# Mutating a minibinder against a fungal clitocypin

The target is a clitocypin peptidase inhibitor protein from Rhizoctonia solani AG-3, possibly a single domain of it.

Target sequence: MSLPQAGFYNLRITSSNDPGISPVGGMYATGQTTGNVVRLAALGNVNPEDRQVWQVDYTGEDTIIIQAAGTNDPMTFMHCNQVEDGEPIILGRPTAFTANRIQNEAGLDVISLTLKRTGVVFYAGQNQDNIMVLTADPEVDIPAWLFVSTSPE

The starting design is a helical, 75-residue minibinder: MSSSSRRRRMRRRFRRMVPRLLKRAMRKYDYDIDKVRRFALDLIEAVENPQFVAVVVEVFPEAVAEALRRRRRRR

In silico complex, binder last:
Amino acid sequence: MSLPQAGFYNLRITSSNDPGISPVGGMYATGQTTGNVVRLAALGNVNPEDRQVWQVDYTGEDTIIIQAAGTNDPMTFMHCNQVEDGEPIILGRPTAFTANRIQNEAGLDVISLTLKRTGVVFYAGQNQDNIMVLTADPEVDIPAWLFVSTSPE
Amino acid sequence: MSSSSRRRRMRRRFRRMVPRLLKRAMRKYDYDIDKVRRFALDLIEAVENPQFVAVVVEVFPEAVAEALRRRRRRR
């Protein structure tokens, strides 16, 4: 089983029930500065300080840390202050997420990013305000990500 | 793959990753050793992997030596 190699990616949000991924459009993990939430935004049409390229490194066989590329600030990793339902993902010190390859409804391989606490699995997804958040034990539609290879900026 | 082989492979990965991350921190913090040490401790806490800790301890003295050389050259 192969997970994405360490490298640079745009991270496009999707889910297990997504019946297909249009090559046009999509919403992408977008970071700004340390302490701010990671939000979802269309690729390329962002403020100059916004970052949509992420450097992924492995800290275990299936655990990763994810850092915003194109910034000189070393504290721009995806981070959760707590492992709770609805917890926003912010930029800061790293959080090691478990990367899992799953298949969507169309059979496409996509990656879930998870944390566990007390037997509960939390998935990185988005809320109704397009903020990247943890979702506890989704029953039907599991949030997931398409790792789209790119270059550092 | 044996457990010792997996540990050796992971240690090799960390030996590439840790100097890179420390170098970024050194540049951002203008080679301030105390701030870089804080960053390294934050990494150790976040990664929660004994082999990662071992690699940081192994690499950090070399990073300090480089920082001291860089500060001297900058006058």

The target site combines strand residues, including D57, I65, Q67 and F77, with loops carrying T59 to E61, T71 to M75 and R93 to A96. The binder approaches mainly with its first two helices. All structures and binding outcomes here are computed predictions, not measurements.

## 1. R9H + F39A + D42V

This mutant is predicted to diminish binding sharply, and no reliable pose emerges. In the starting binder, F39 rests on target P74 and M75, D42 forms a salt bridge with target R93, and R9 only grazes target E61. Losing the ring and the charge together may undermine helix 2's hold. The starting design remains the current lead.

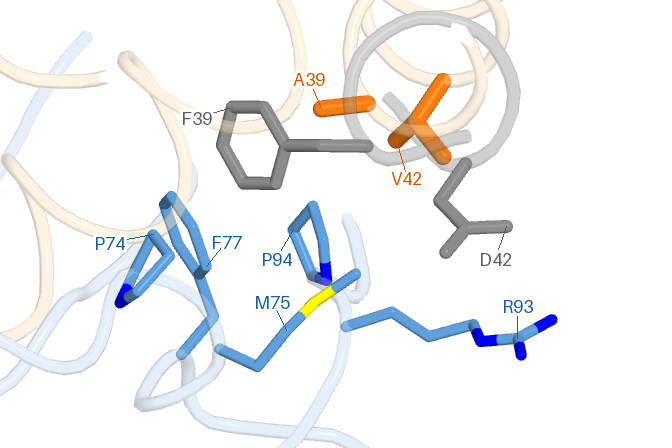
F39A + D42V laid onto the earlier pose near P74, M75 and R93, with old side chains gray, new ones orange and target residues blue. Only one of the repeated predictions is pictured each time, with dashes for its possible hydrogen bonds; the discussion ignores those that don't recur across predictions.

## 2. F14G + Q51D

The modelled interaction gets weaker, and the binder's placement becomes uncertain. Binder F14 lies against target T59, while Q51 has no lasting target contact. Glycine removes the ring and tends to destabilize helices, either of which could matter. Neither mutation is kept.

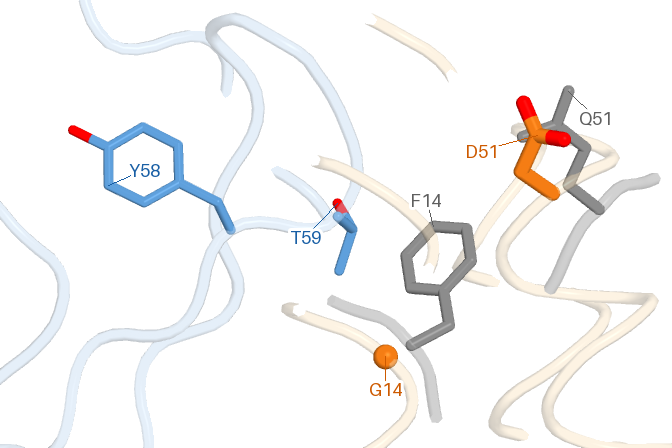
F14G + Q51D, with target Y58 and T59.

## 3. M17L + D42Y

This pair is predicted to boost binding greatly. Binder L17 sits against target D57, as methionine did. Y42 keeps the contact with target M75 and trades aspartate's salt bridge for packing against R93, while binder L43 loses touch with target F77 and P94. An aromatic ring plausibly suits the broad methionine and arginine side chains, though L17 may contribute too. This becomes the current lead.

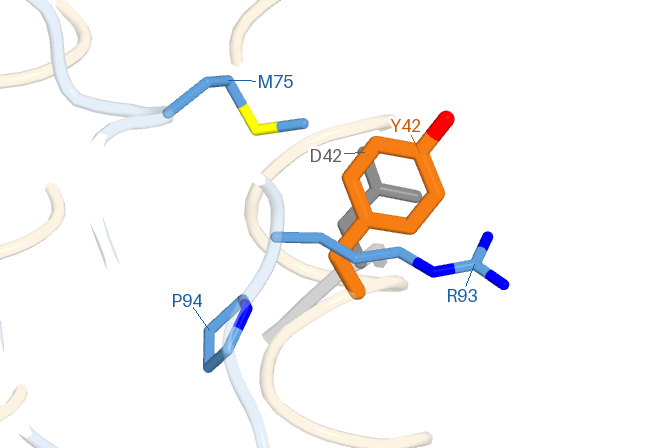
D42Y, with target M75, R93 and P94.

## 4. L21Y + E45Y + F52I

The result is expected to be a much weaker binder, with no dependable pose. All three original residues make only glancing target contacts: L21 with I65, Q67 and F77, E45 with R93, and F52 with T59. Tyrosine may not fit at 21, but these light contacts leave the cause open. The lead stands.

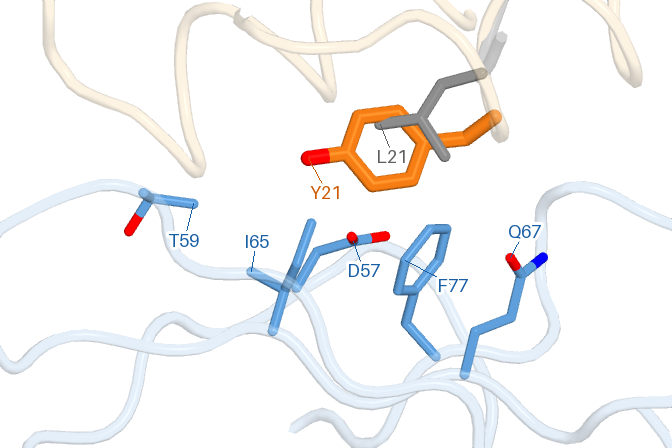
L21Y, with target D57, T59, I65, Q67 and F77.

## 5. R27K + Y42F

These mutations are predicted to be very harmful and leave the pose unresolved. Binder R27 has no steady partner on the target, whereas Y42 lies on target M75 and R93. Phenylalanine lacks only the hydroxyl, hinting that a ring alone is not enough, though R27K cannot be excluded. Both are dropped.

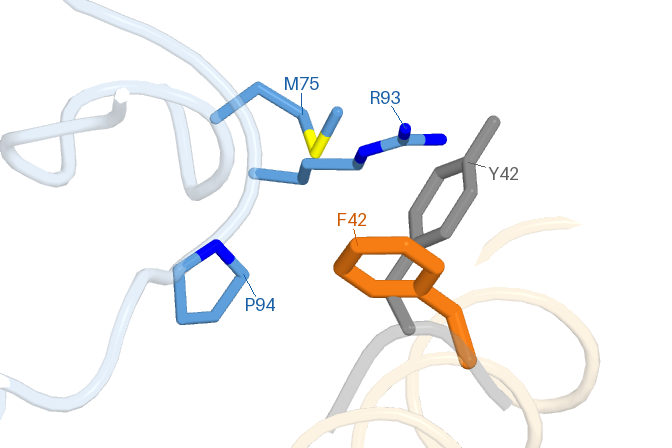
Y42F laid onto the earlier pose, near target M75, R93 and P94.

## 6. F14H + Y42V + F52T

Predicted binding falls steeply, and the model cannot place the binder with confidence. Valine probably cannot match Y42's reach across target M75 and R93. Binder positions 14 and 52, both by target T59, also become more polar, so the blame may be shared. The lead is unchanged.

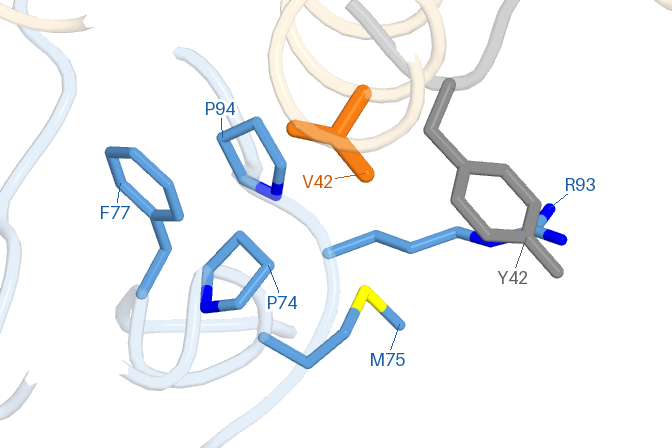
Y42V, with target P74, M75, F77, R93 and P94.

## 7. R24Q + R38E + F52L

The modelled interaction gets much stronger. Binder R24 hydrogen-bonded to target Q55 and Q67; Q24 keeps the Q67 bond and settles against P74. Position 38 has no steady target contact before or after, and L52 gives up a faint one with T59.

Elsewhere, binder M10 gains packing on target T59 and L17 on I65, while binder K28 forms a salt bridge with target D73. The shorter, neutral glutamine may let helix 1 seat better, but its effect is not isolated. All three mutations enter the current lead.

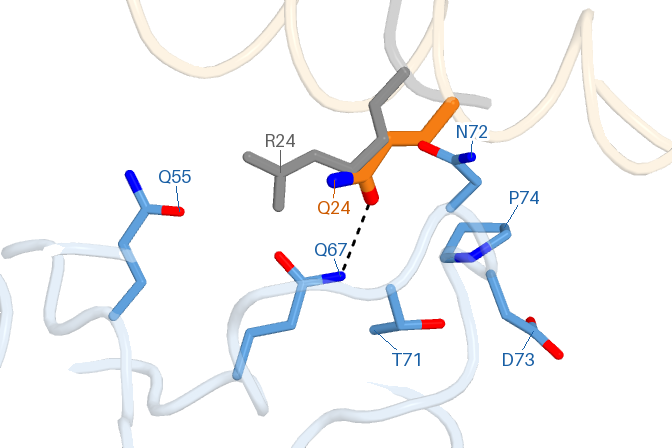
R24Q, with target Q55, Q67, D73 and P74.

## 8. S3R + V18A

This mutant is expected to bind far more weakly and has no trustworthy pose. Neither binder position touches the target consistently in the lead, so the contacts do not explain the loss. It is discarded.

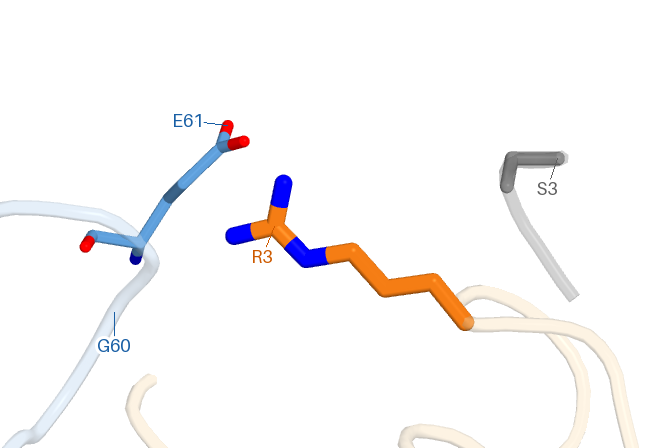
S3R laid onto the earlier pose, near target G60 and E61.

## 9. M26A + N49D + A65E

The combination is predicted to diminish binding. Binder positions 26 and 65 stay clear of the target. N49 hydrogen-bonded to the backbone of target T59, and D49 does so through its own backbone, joined by binder A46 and E48. Meanwhile, binder M10 exchanges target T59 for Y58, L17 leaves target I65, and R20 loses its salt bridge to target D57. The new bonds apparently fail to repay helix 1's losses, and the lead stays.

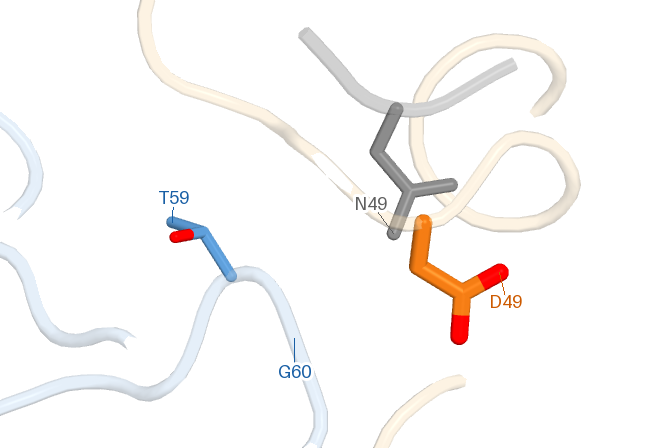
N49D, with target T59 and G60.

## 10. M10R + Q24K

The modelled interaction gets far weaker, with no settled pose. Binder M10 covers target T59 and G60, and Q24 engages target Q67 and P74. Both become long, positive residues, which may suit these uncharged partners poorly. Neither is carried forward.

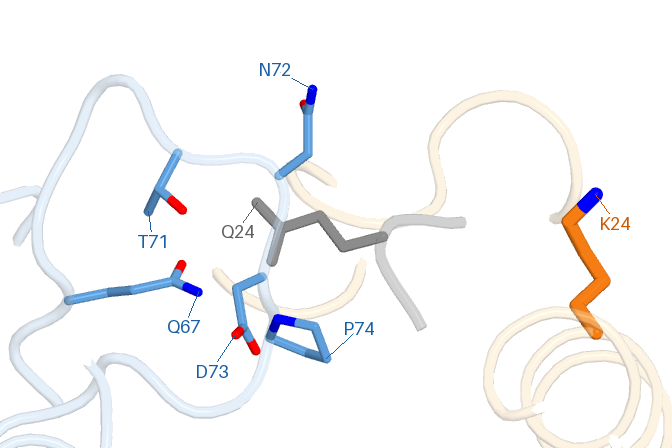
Q24K laid onto the earlier pose, near target Q67, D73 and P74.

## 11. Y29H + F39E

This pair is predicted to be strongly harmful. In the lead, binder F39 spans target P74, M75, F77 and P94; E39 replaces all that with a salt bridge to R93. H29 loses tyrosine's contact with target P74. Binder A25, Y42 and A46 also lose their packing on target P74, M75 and P94, respectively, although R6 gains some on E61. An exposed charge pair seems poor compensation for nonpolar burial. The lead is retained.

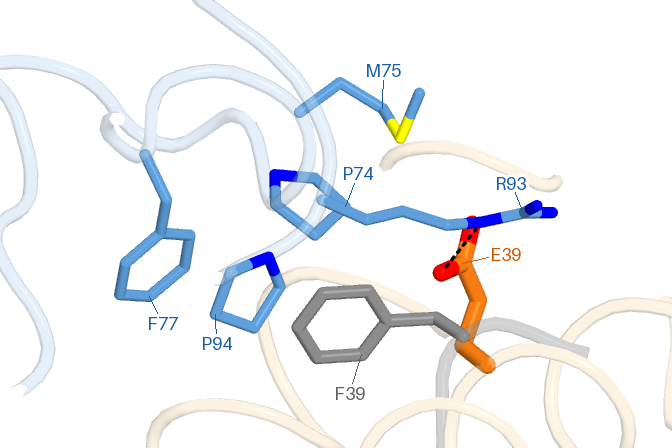
F39E, with target P74, M75, F77, R93 and P94.

## 12. A25D + N49D

A much weaker binder is expected, and its pose is uncertain. Binder A25 sits against target P74, so aspartate would put charge on a nonpolar ring, near acidic D73. N49D, beside target T59, also appeared in mutant 9 and may add to the loss. Both are set aside.

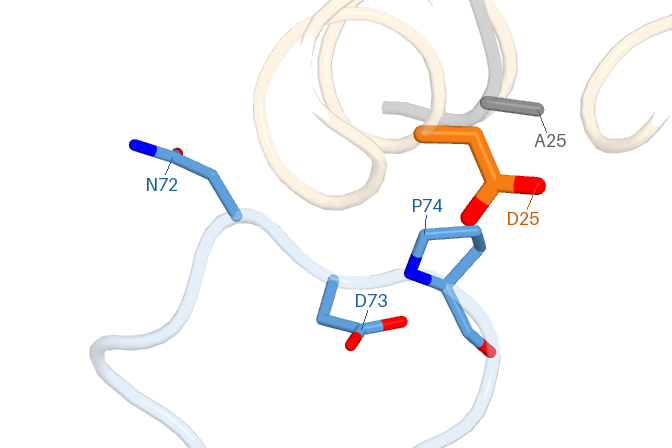
A25D laid onto the earlier pose, near target N72, D73 and P74.

## 13. R13A + V36F + F60V

Modelled binding drops sharply, without a reliable pose. Binder R13 merely brushes target Y58 and G60, and V36 and F60 have no steady target contact. The interface offers little explanation, though the size changes could disturb the binder's own fold. The lead holds.

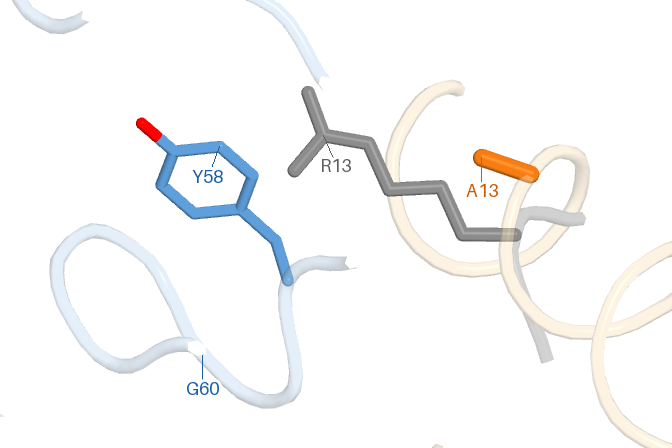
R13A, with target Y58 and G60.

## 14. R20N + Y42K

These mutations are predicted to diminish binding severely, leaving no convincing pose. Asparagine cannot reproduce binder R20's salt bridge with target D57. Lysine removes the ring lying on target M75 and R93 and may repel that arginine. Neither is adopted.

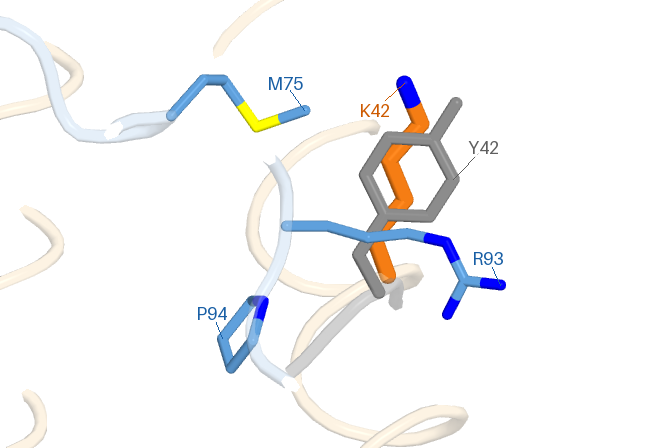
Y42K, with target M75, R93 and P94.

## 15. L21N + F39L + N49H

The predicted interaction gets much weaker, and the placement is unresolved. Binder L21 and F39 both touch target F77 in the lead, so a polar residue at 21 and a smaller one at 39 probably erode the same nonpolar patch. H49 may also disrupt the bond to target T59's backbone. The lead is kept.

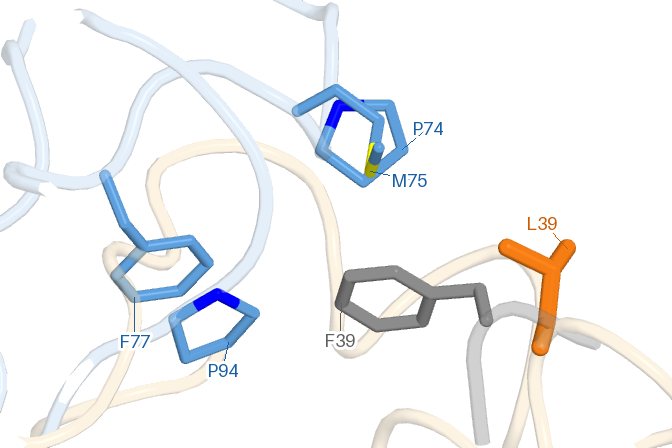
F39L laid onto the earlier pose, near target P74, M75, F77 and P94.

## 16. R13V + R20E + L21F

This mutant is expected to be a far weaker binder, with no credible pose. E20 would face target D57 with a like charge where arginine made a salt bridge. Phenylalanine at binder position 21 may crowd target F77, while R13V alters only a marginal contact. These mutations are not kept.

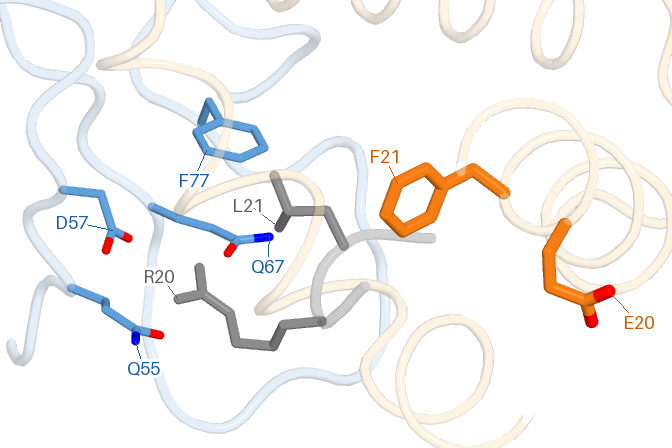
R20E + L21F laid onto the earlier pose, near target Q55, D57, Q67 and F77.

## What this target wants

The best design is mutant 7, carrying M17L + R24Q + R38E + D42Y + F52L. It has a confidently modelled interface and is predicted to bind far more strongly than the start.

Final sequence: MSSSSRRRRMRRRFRRLVPRLLKQAMRKYDYDIDKVREFALYLIEAVENPQLVAVVVEVFPEAVAEALRRRRRRR

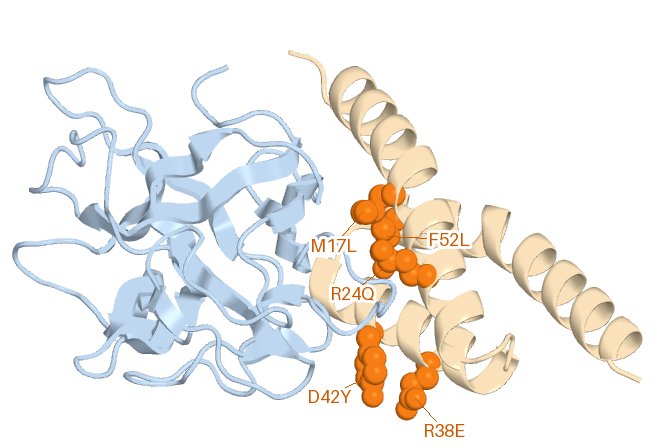
The final complex, with the target pale blue, the binder pale orange and side chains that differ from the start as orange spheres.

Because every mutant combines mutations, preferences at single positions are inferences. The predictions favor nonpolar coverage of target P74, M75, F77 and P94, supplied by binder F39, a medium-sized L21, small A25 and A46, and Y29. At binder position 42 they favor tyrosine against target M75 and R93; mutants with phenylalanine, valine or lysine there all fare poorly.

Around target T59, they favor keeping the binder's hydrophobic M10, F14 and V47, with N49 bonding to the target backbone and L17 reaching nearby I65. A neutral Q24 suits target Q67, and positive binder residues R6, R20 and K28 pair with target E61, D57 and D73, respectively.

The predictions argue against charge at binder positions 10, 25 and 39, smaller side chains at 39, aromatic or polar ones at 21, and losing the positive charge at 20. Even positions that make no target contact cannot be assumed free to change.